Researcher: A phenylalanine on one of the target's helices lies against the binder, with leucines beside it and a glutamate nearby. The target is a SKP1 component POZ domain-containing protein from the ananassae subgroup, and the binder is a 64-residue minibinder.

Target sequence: MSLTPDDCEEPKFVQLKTCEGFIHDVETCLVEQMGTVRDMLLLECSDSTDVIPLAKIEWWIMKMVIHWCRLVQDNSAQKEARDRSSMFIELLEEAKGDDEVVFQLLLAANYLNVESLLDAGTQYLADAITTCGSAEEIRNRFNLQNDIPSDEYEP

Starting binder: MEEIDIAIITRILRKLGDGDPEEFEEELREFAKEHPRDGSESPVEYLRRLFRKLIEFYIRKIEK

This is the structural model for those sequences.
């Protein structure tokens, strides 16, 4: 008898296993942001006790993804929503992450289908490009100096 | 896998607001077919290599 939604509001957890074998207990409200995991759970609706293996995700990156999902969840509850670009920068600064971490997050976000993270991470890189004033600044920002000069492409 | 990486890079291009994403996406698909990720290259290294292609494409457009 479910006359009240309280039965559905009780937090439940999903166990996500990273490539190293570490298990993360993740609240279902955060898992809802992970389309890949959500879809897996829908397909296995009677096997809620299984650990979901995420062979392509390292535990450190998984921690950052979970943290991002929590930031998004908390932000949706606010009267004055924070800009997601500033939230992404905060995520990176807390981890002291560089572009390498951004690429790892993008791969993870794409694999897990976390649209908000994929959007924020791609926006971060786009902004890094557009804040440069010239092709030379872009090359310097992304360390493309003299690896293969663009004029090498000339016939 | 390369298809997923292409989608990530194309999404960045669309946020830049310049050029035709479909033109770049076709060029990137051709590159990926001819230069697939080998076993010694990590997925992050490959994504960075595709991102480098985006940078080259973007620079061609703004220097033109």
């Amino acid at each position: 008898m479910s006359l009240t939604p309280d039965d559905c509001e009780e937090p439940k957890f999903v166990q996500l296993k990273t490539c190293e074998g570490f298990i993360h207990d993740v609240e279902t409200c955060l898992v809802e942001q992970m389309g890949t995991v959500r879809d897996m759970l829908l397909l296995e609706c009677s096997d809620s006790t299984d650990v979901i293996p995420l062979a392509k995700i390292e535990w450190w990156i998984m921690k950052m993804v979970i943290h991002w999902c929590r930031l998004v969840q908390d932000n949706s509850a606010q009267k004055e929503a924070r800009d997601r670009s500033s939230m992404f920068i905060e995520l990176l600064e807390e981890a002291k992450g560089d572009d390498e971490v951004v690429f790892q997050l993008l791969l993870a976000a794409n694999y897990l289908n976390v649209e908000s993270l994929l959007d924020a991470g791609t926006q971060y890189l786009a902004d890094a490009i557009t804040t440069c004033g010239s092709a030379e600044e872009i090359r310097n920002r992304f360390n493309l100096q003299n690896d293969i000069p663009s004029d090498e492409y000339e016939p | 896998m390369e298809e997923i990486d292409i989608a990530i890079i194309t999404r960045i291009l669309r946020k830049l607001g310049d050029g035709d994403p479909e033109e770049f996406e076709e060029e990137l698909r051709e590159f990926a077919k001819e230069h697939p990720r080998d076993g010694s290259e990590s997925p992050v290294e490959y994504l960075r290599r595709l991102f480098r292609k985006l940078i080259e494409f973007y620079i061609r457009k703004i220097e033109k």

How do they meet?

Modeller: All structures and binding effects here are computed, and none is measured. That phenylalanine is target Phe103, part of a largely helical, hydrophobic surface that includes Leu107, Leu125, Ile129, Ile138 and Phe142. The binder, initially our running best, covers it with helices 1 and 3. Residues numbered 100 or above always belong to the target.

Researcher: What do Phe51→Ile and Glu63→Lys do?

Modeller: That variant is predicted to bind worse. In helix 3, Phe51 spans target Phe103, Leu125, Ile129 and Phe142, whereas the smaller isoleucine reaches only Phe103. Lys63 gives up glutamate's salt bridge to Arg139. Either loss could be responsible.

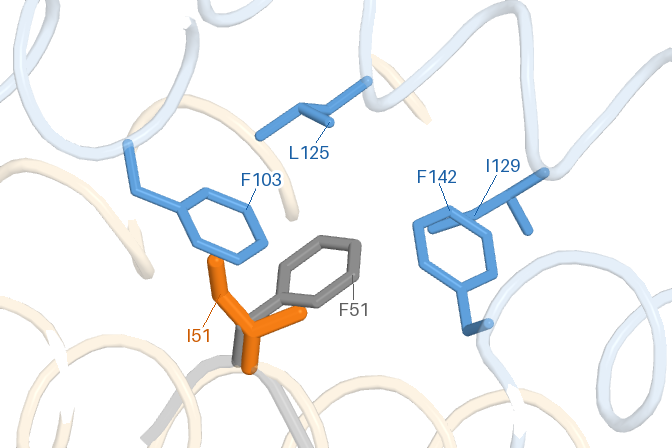
Phe51→Ile beside Phe103, Leu125, Ile129 and Phe142, with the old side chain gray, the new one orange and target residues blue. Each close-up shows one of several predicted models, with close polar atoms joined by dashes; the discussion ignores those that don't recur across predictions.

Researcher: And Ile12→Phe with Leu16→Phe, in helix 1?

Modeller: Predicted binding is weaker. Both rings keep the old contacts around target Ala126, with Phe12 adding Ile129 and Phe16 adding Thr130. However, binder Phe51 loses Ile129 and Ile55 loses Ile138, which suggests that the added bulk disturbs helix 3's fit.

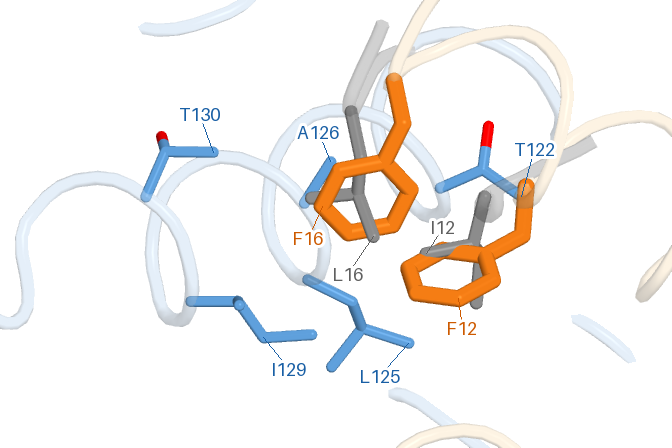
Ile12→Phe and Leu16→Phe with target Thr122, Leu125, Ala126, Ile129 and Thr130.

Researcher: What about Pro43→Lys and Glu63→Asp?

Modeller: Predicted binding is about the same. Pro43 only grazes Leu107, and lysine there approaches the like charge of target Lys56. The shorter Asp63 loses the Arg139 salt bridge, so that pairing seems dispensable.

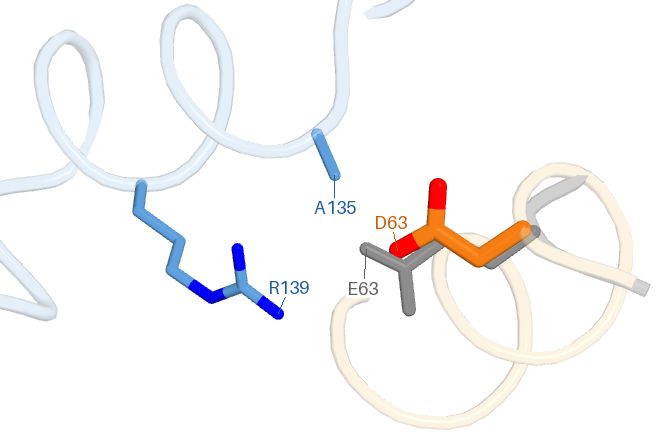
Glu63→Asp near target Ala135 and Arg139.

Researcher: Suppose we make Asp5→Leu and Ile55→Thr.

Modeller: The variant is predicted to bind about as well as the running best. Position 5 hardly meets Leu107 with either side chain. Threonine, smaller and more polar than Ile55, keeps Ile138 and Phe142 while releasing Ile129 and Leu144, apparently a tolerable loss.

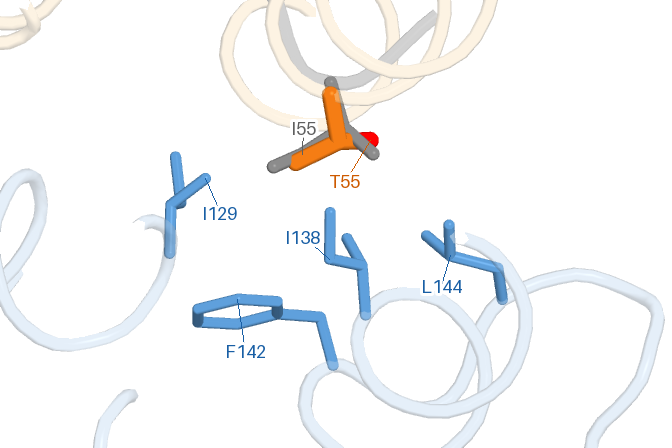
Ile55→Thr among target Ile129, Ile138, Phe142 and Leu144.

Researcher: How do Leu47→Phe, Tyr58→Phe and Ile62→Thr fare?

Modeller: They leave predicted binding essentially unchanged. Phe47 adds Leu106 to leucine's contacts with Phe103 and Leu107. Phe58 lies against Ile129 and Ile138 without needing the hydroxyl, while Thr62 lets go of Ala135.

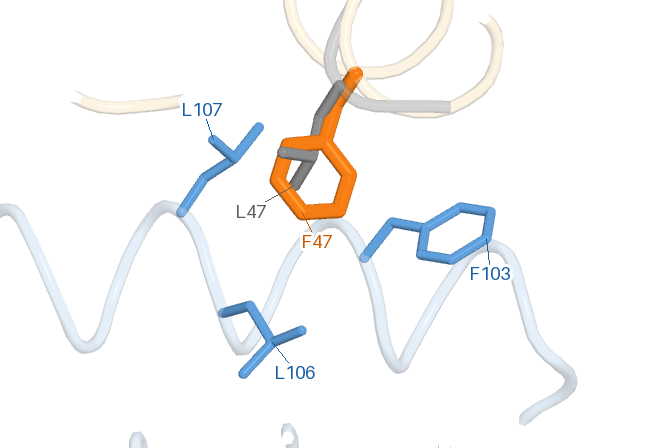
Leu47→Phe beside target Phe103, Leu106 and Leu107.

Researcher: And Leu16→Glu with Arg48→Phe?

Modeller: These are predicted to destabilize the complex. Glu16 leaves the nonpolar Ala126 and Ile129 and touches only Thr130, plausibly because a carboxylate prefers water. Phe48 still meets Phe103 but cannot form arginine's salt bridge with Glu100.

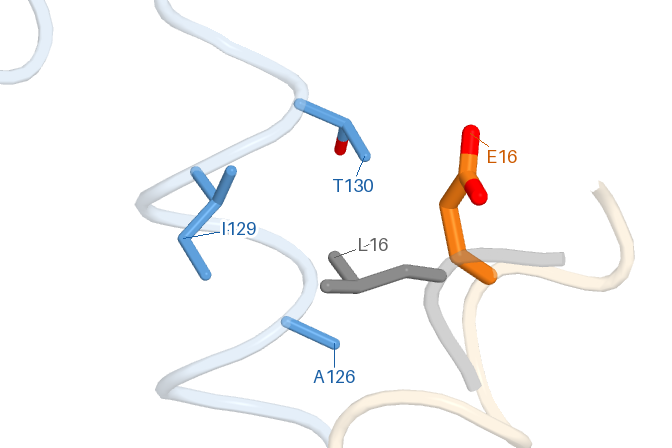
Leu16→Glu near target Ala126, Ile129 and Thr130.

Researcher: What happens with Ile4→Glu and Leu16→Met?

Modeller: This variant is predicted to bind better and becomes the running best, so both changes carry forward. Glu4 hydrogen-bonds to target Asn110, which isoleucine simply rests against. Met16 keeps Ala126 and Ile129 and extends to Thr130. A flexible, unbranched chain may follow that surface well, although either change could supply the gain.

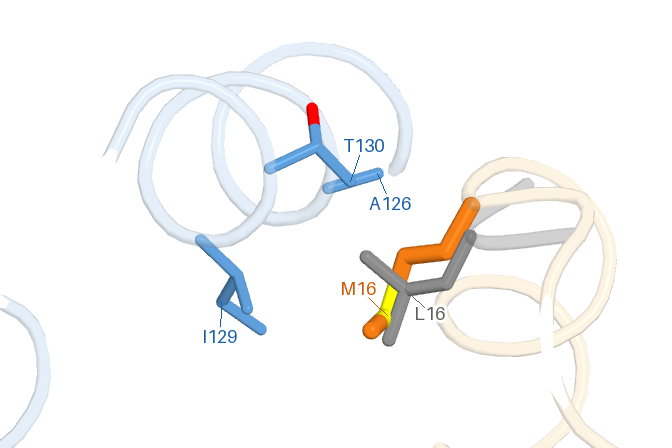
Leu16→Met with target Ala126, Ile129 and Thr130.

Researcher: From there, what about Leu47→Gln, Arg48→Lys and Leu54→Val?

Modeller: Predicted binding stays level. Gln47 still contacts Phe103 and Leu107 despite its polar tip. Lys48 forms a salt bridge with Glu100, which Arg48 lacks in the running best, and position 54 just brushes Ile129 either way. Elsewhere, Glu4 loses its hydrogen bond.

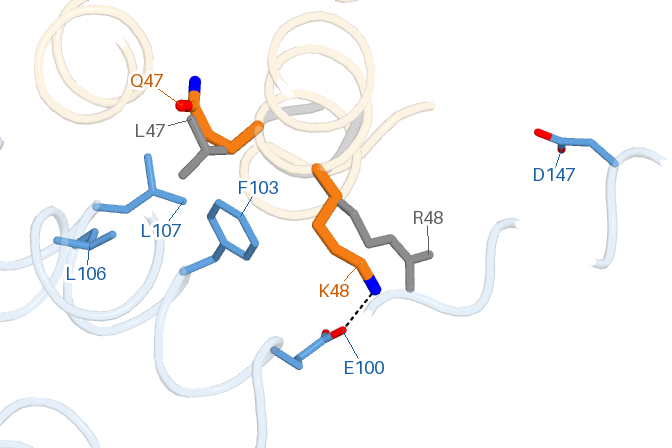
Leu47→Gln and Arg48→Lys near target Glu100, Phe103 and Leu107.

Researcher: And Glu4→Gln with Lys15→His?

Modeller: No real shift in binding is predicted. Gln4 drops the hydrogen bond to Asn110. His15 exchanges lysine's salt bridge with Asp119 for hydrogen bonds to Asp119, Thr122 and Gln123, so this polar patch appears to accept a neutral partner.

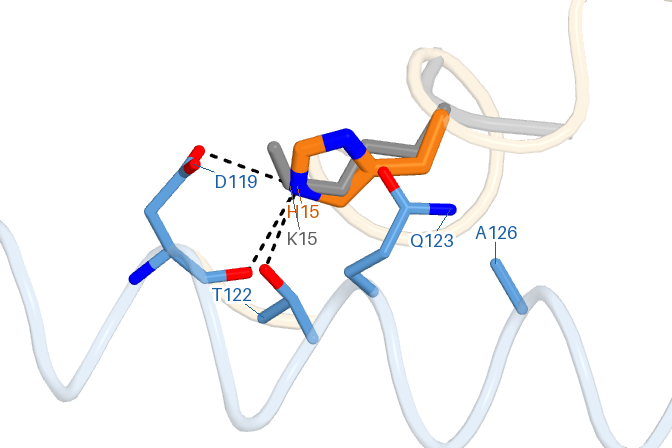
Lys15→His beside target Asp119, Thr122 and Gln123.

Researcher: What do Lys15→Glu and Leu47→Met give?

Modeller: The complex is predicted to be about as stable as before. Glu15 puts a negative charge near Asp119, but hydrogen bonds to Thr122 and the Gln123 backbone may offset the repulsion. Met47 covers Phe103 and Leu107 as leucine does.

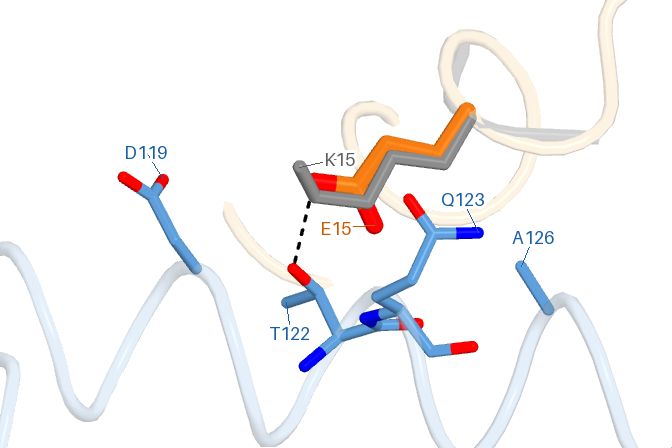
Lys15→Glu beside target Asp119, Thr122 and Gln123.

Researcher: Consider Lys15→Ser, Met16→Tyr and Arg52→Leu.

Modeller: Binding is predicted to be weaker. Little Ser15 loses Asp119 and Thr122, retaining only Gln123. Leu52 keeps Leu144 but loses Asp147, and Glu4's hydrogen bond also goes. Tyr16 touches the same residues as methionine, so the contacts cannot say whether its ring contributes to the decline.

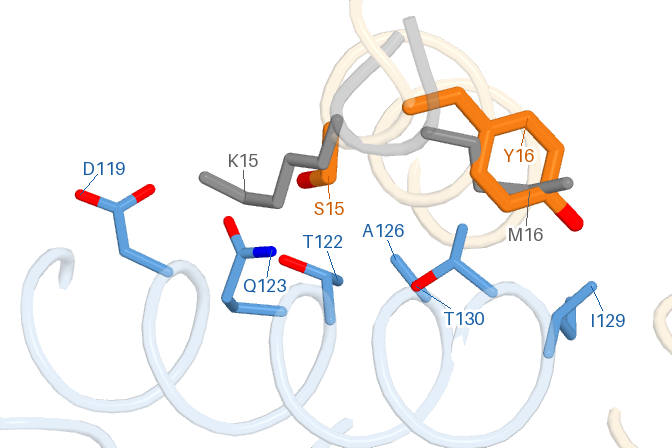
Lys15→Ser and Met16→Tyr along target Asp119, Thr122, Gln123, Ala126, Ile129 and Thr130.

Researcher: How about Arg48→Lys, Ile59→Met and Glu63→Asp?

Modeller: Predicted binding is comparable to the running best. Lys48 gains the Glu100 salt bridge while Asp63 loses the one to Arg139. Met59 preserves isoleucine's contacts with Ala135, Ile138 and Arg139, suggesting that either hydrophobic shape fits.

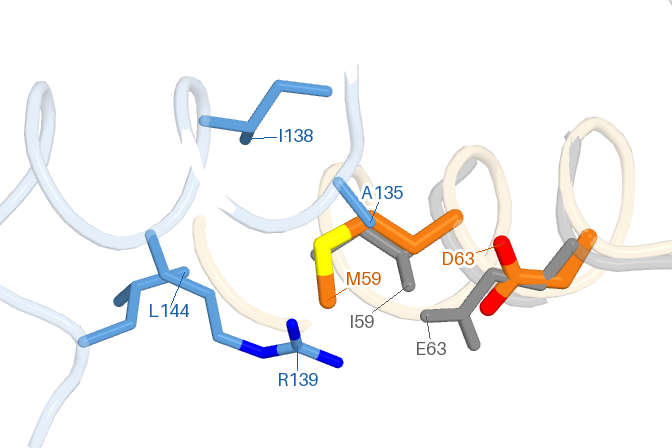
Ile59→Met and Glu63→Asp near target Ala135, Ile138 and Arg139.

Researcher: And Ile8→Leu, Arg11→Thr and Asp20→Phe?

Modeller: Together they make little difference to predicted binding. Leu8 makes only glancing contact, where isoleucine rests on Leu106 and Asn110. Thr11 keeps Thr122 but loses Leu118 and arginine's salt bridges to Glu115 and Asp119. Loop position 20 has no lasting target contact before or after.

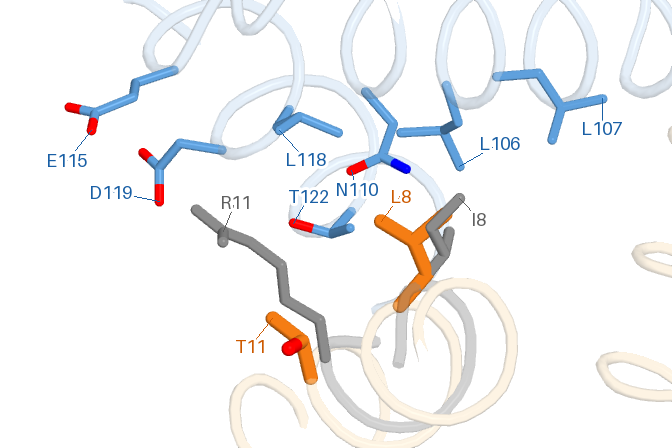
Ile8→Leu and Arg11→Thr near target Leu106, Asn110, Glu115, Asp119 and Thr122.

Researcher: What if Arg11→Thr accompanies Ile55→Val?

Modeller: The variant is predicted to bind similarly. Arg11's salt bridges again disappear, perhaps at little cost because water competes for charges at an interface's edge. Val55, one carbon shorter than isoleucine, loses Ile138 but holds Ile129, Phe142 and Leu144.

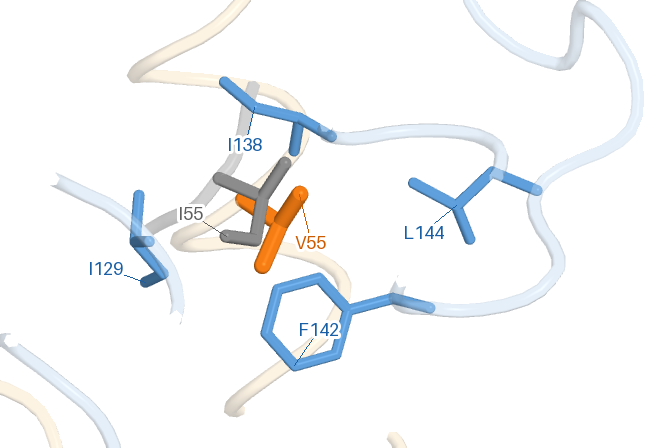
Ile55→Val among target Ile129, Ile138, Phe142 and Leu144.

Researcher: What comes of Glu4→Asn, Ile8→Gln and Arg11→Gln?

Modeller: Predicted binding holds steady. Asn4 touches Asn110 without a hydrogen bond. Gln8 trades isoleucine's packing for a hydrogen bond to the Leu106 backbone and contact with Leu118, while Gln11 merely skims Thr122. This end of helix 1 seems comfortable with neutral polar side chains.

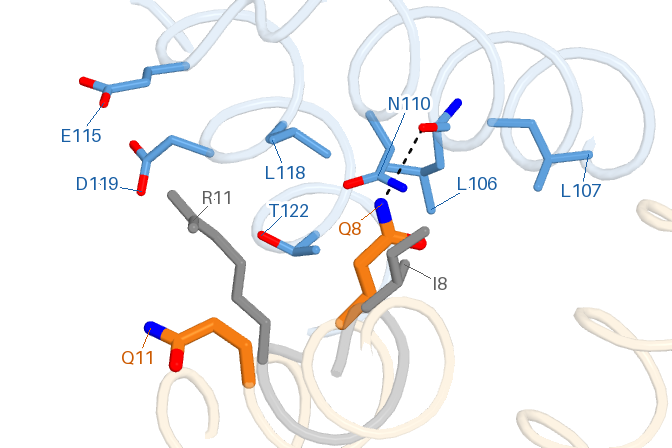
Ile8→Gln and Arg11→Gln near target Leu106, Asn110, Leu118 and Thr122.

Researcher: And Arg11→Tyr, Phe31→Tyr and Glu63→Tyr?

Modeller: They are predicted to stabilize the complex, and all three enter the new running best. Tyr11 replaces arginine's salt bridges with a hydrogen bond to Asp119, still resting on Thr122. Tyr63 gives up Arg139 but lies across Gly133, Ser134, Ala135 and Ile138, hydrogen-bonding to the Cys132 backbone. Small loop residues plausibly let a ring come close. Position 31, in helix 2, stays off the target, and no single change can be credited.

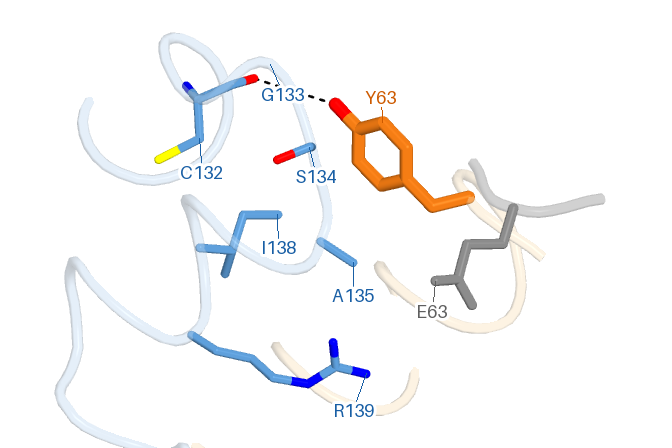
Glu63→Tyr with target Cys132, Gly133, Ser134, Ala135, Ile138 and Arg139.

Researcher: On that design, what do Ile12→Asp and Val44→Asp do?

Modeller: The variant is predicted to bind far worse, and no reliable bound arrangement emerges. In the running best, Ile12 sits against Thr122, Leu125 and Ala126, and Val44 against Gln104 and Leu107. Burying carboxylates there would probably be costly, but there are no trustworthy new contacts to inspect.

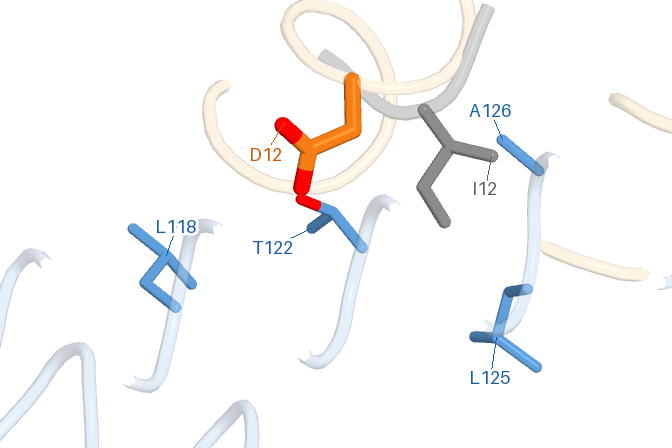
Ile12→Asp, overlaid on the earlier design's pose, near target Leu118, Thr122, Leu125 and Ala126.

Researcher: And Ile12→Ser with Leu54→Tyr?

Modeller: Predicted binding is much weaker. Ser12 hydrogen-bonds to the Thr122 backbone but no longer covers Leu125 and Ala126. Tyr54 settles against Ile129, which leucine scarcely reaches, while binder Ile55 loses Ile138. Lost packing at position 12 is a likely cause, though the new ring may contribute.

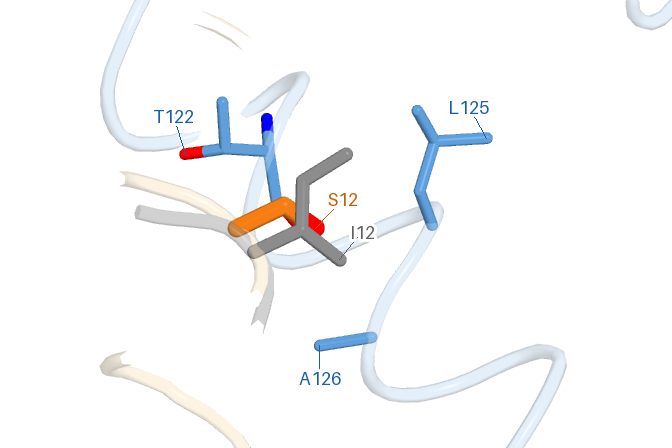
Ile12→Ser beside target Thr122, Leu125 and Ala126.

Researcher: What about Ile8→Leu, Glu56→Arg and Tyr63→Glu?

Modeller: Predicted binding is roughly unchanged, so the running best stays. Leu8 swaps Asn110 for Thr122. Arg56 leaves Ile148 for Leu144 and salt bridges with Asp151 and Glu152. Glu63 abandons tyrosine's loop contacts and recovers the Arg139 salt bridge. These exchanges may balance, or tyrosine may simply be optional there.

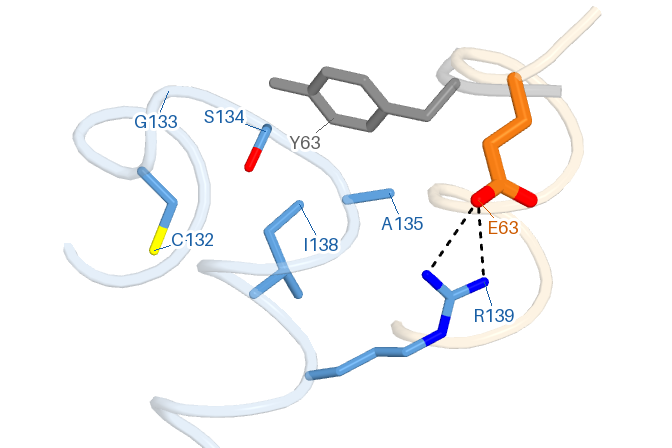
Tyr63→Glu near target Cys132, Gly133, Ser134, Ala135 and Arg139.

Researcher: Which design is best overall?

Modeller: The one carrying Ile4→Glu, Arg11→Tyr, Leu16→Met, Phe31→Tyr and Glu63→Tyr. It is predicted to bind better than the starting binder, with a confidently modelled interface.

Final binder: MEEEDIAIITYILRKMGDGDPEEFEEELREYAKEHPRDGSESPVEYLRRLFRKLIEFYIRKIYK

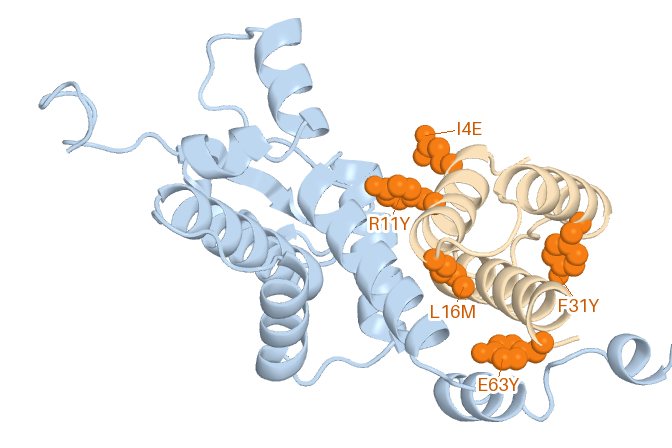
The whole final complex, with the target pale blue, the binder pale orange and side chains that differ from the start as orange spheres.

Researcher: So what does this target want from a binder?

Modeller: The predictions favor a well-fitted hydrophobic center, though every variant combines changes, so each position's role is an inference. They favor isoleucine at binder position 12 against Leu125 and Ala126, phenylalanine at 51 between Phe103 and Phe142, and a flexible nonpolar chain such as methionine at 16 over Ile129. Val44 keeps Leu107 covered, while positions 47, 55 and 59 tolerate several uncharged shapes.

Around that center, the predictions favor side chains that can both pack and hydrogen-bond: tyrosine at 11 by Asp119, a reasonably long polar residue at 15, and tyrosine at 63 by the Cys132 loop, although alternatives exist. Individual salt bridges appear replaceable. What the predictions disfavor is acid at 12, 16 or 44, shrinking 12 or 51, and aromatic bulk at 12 or 16.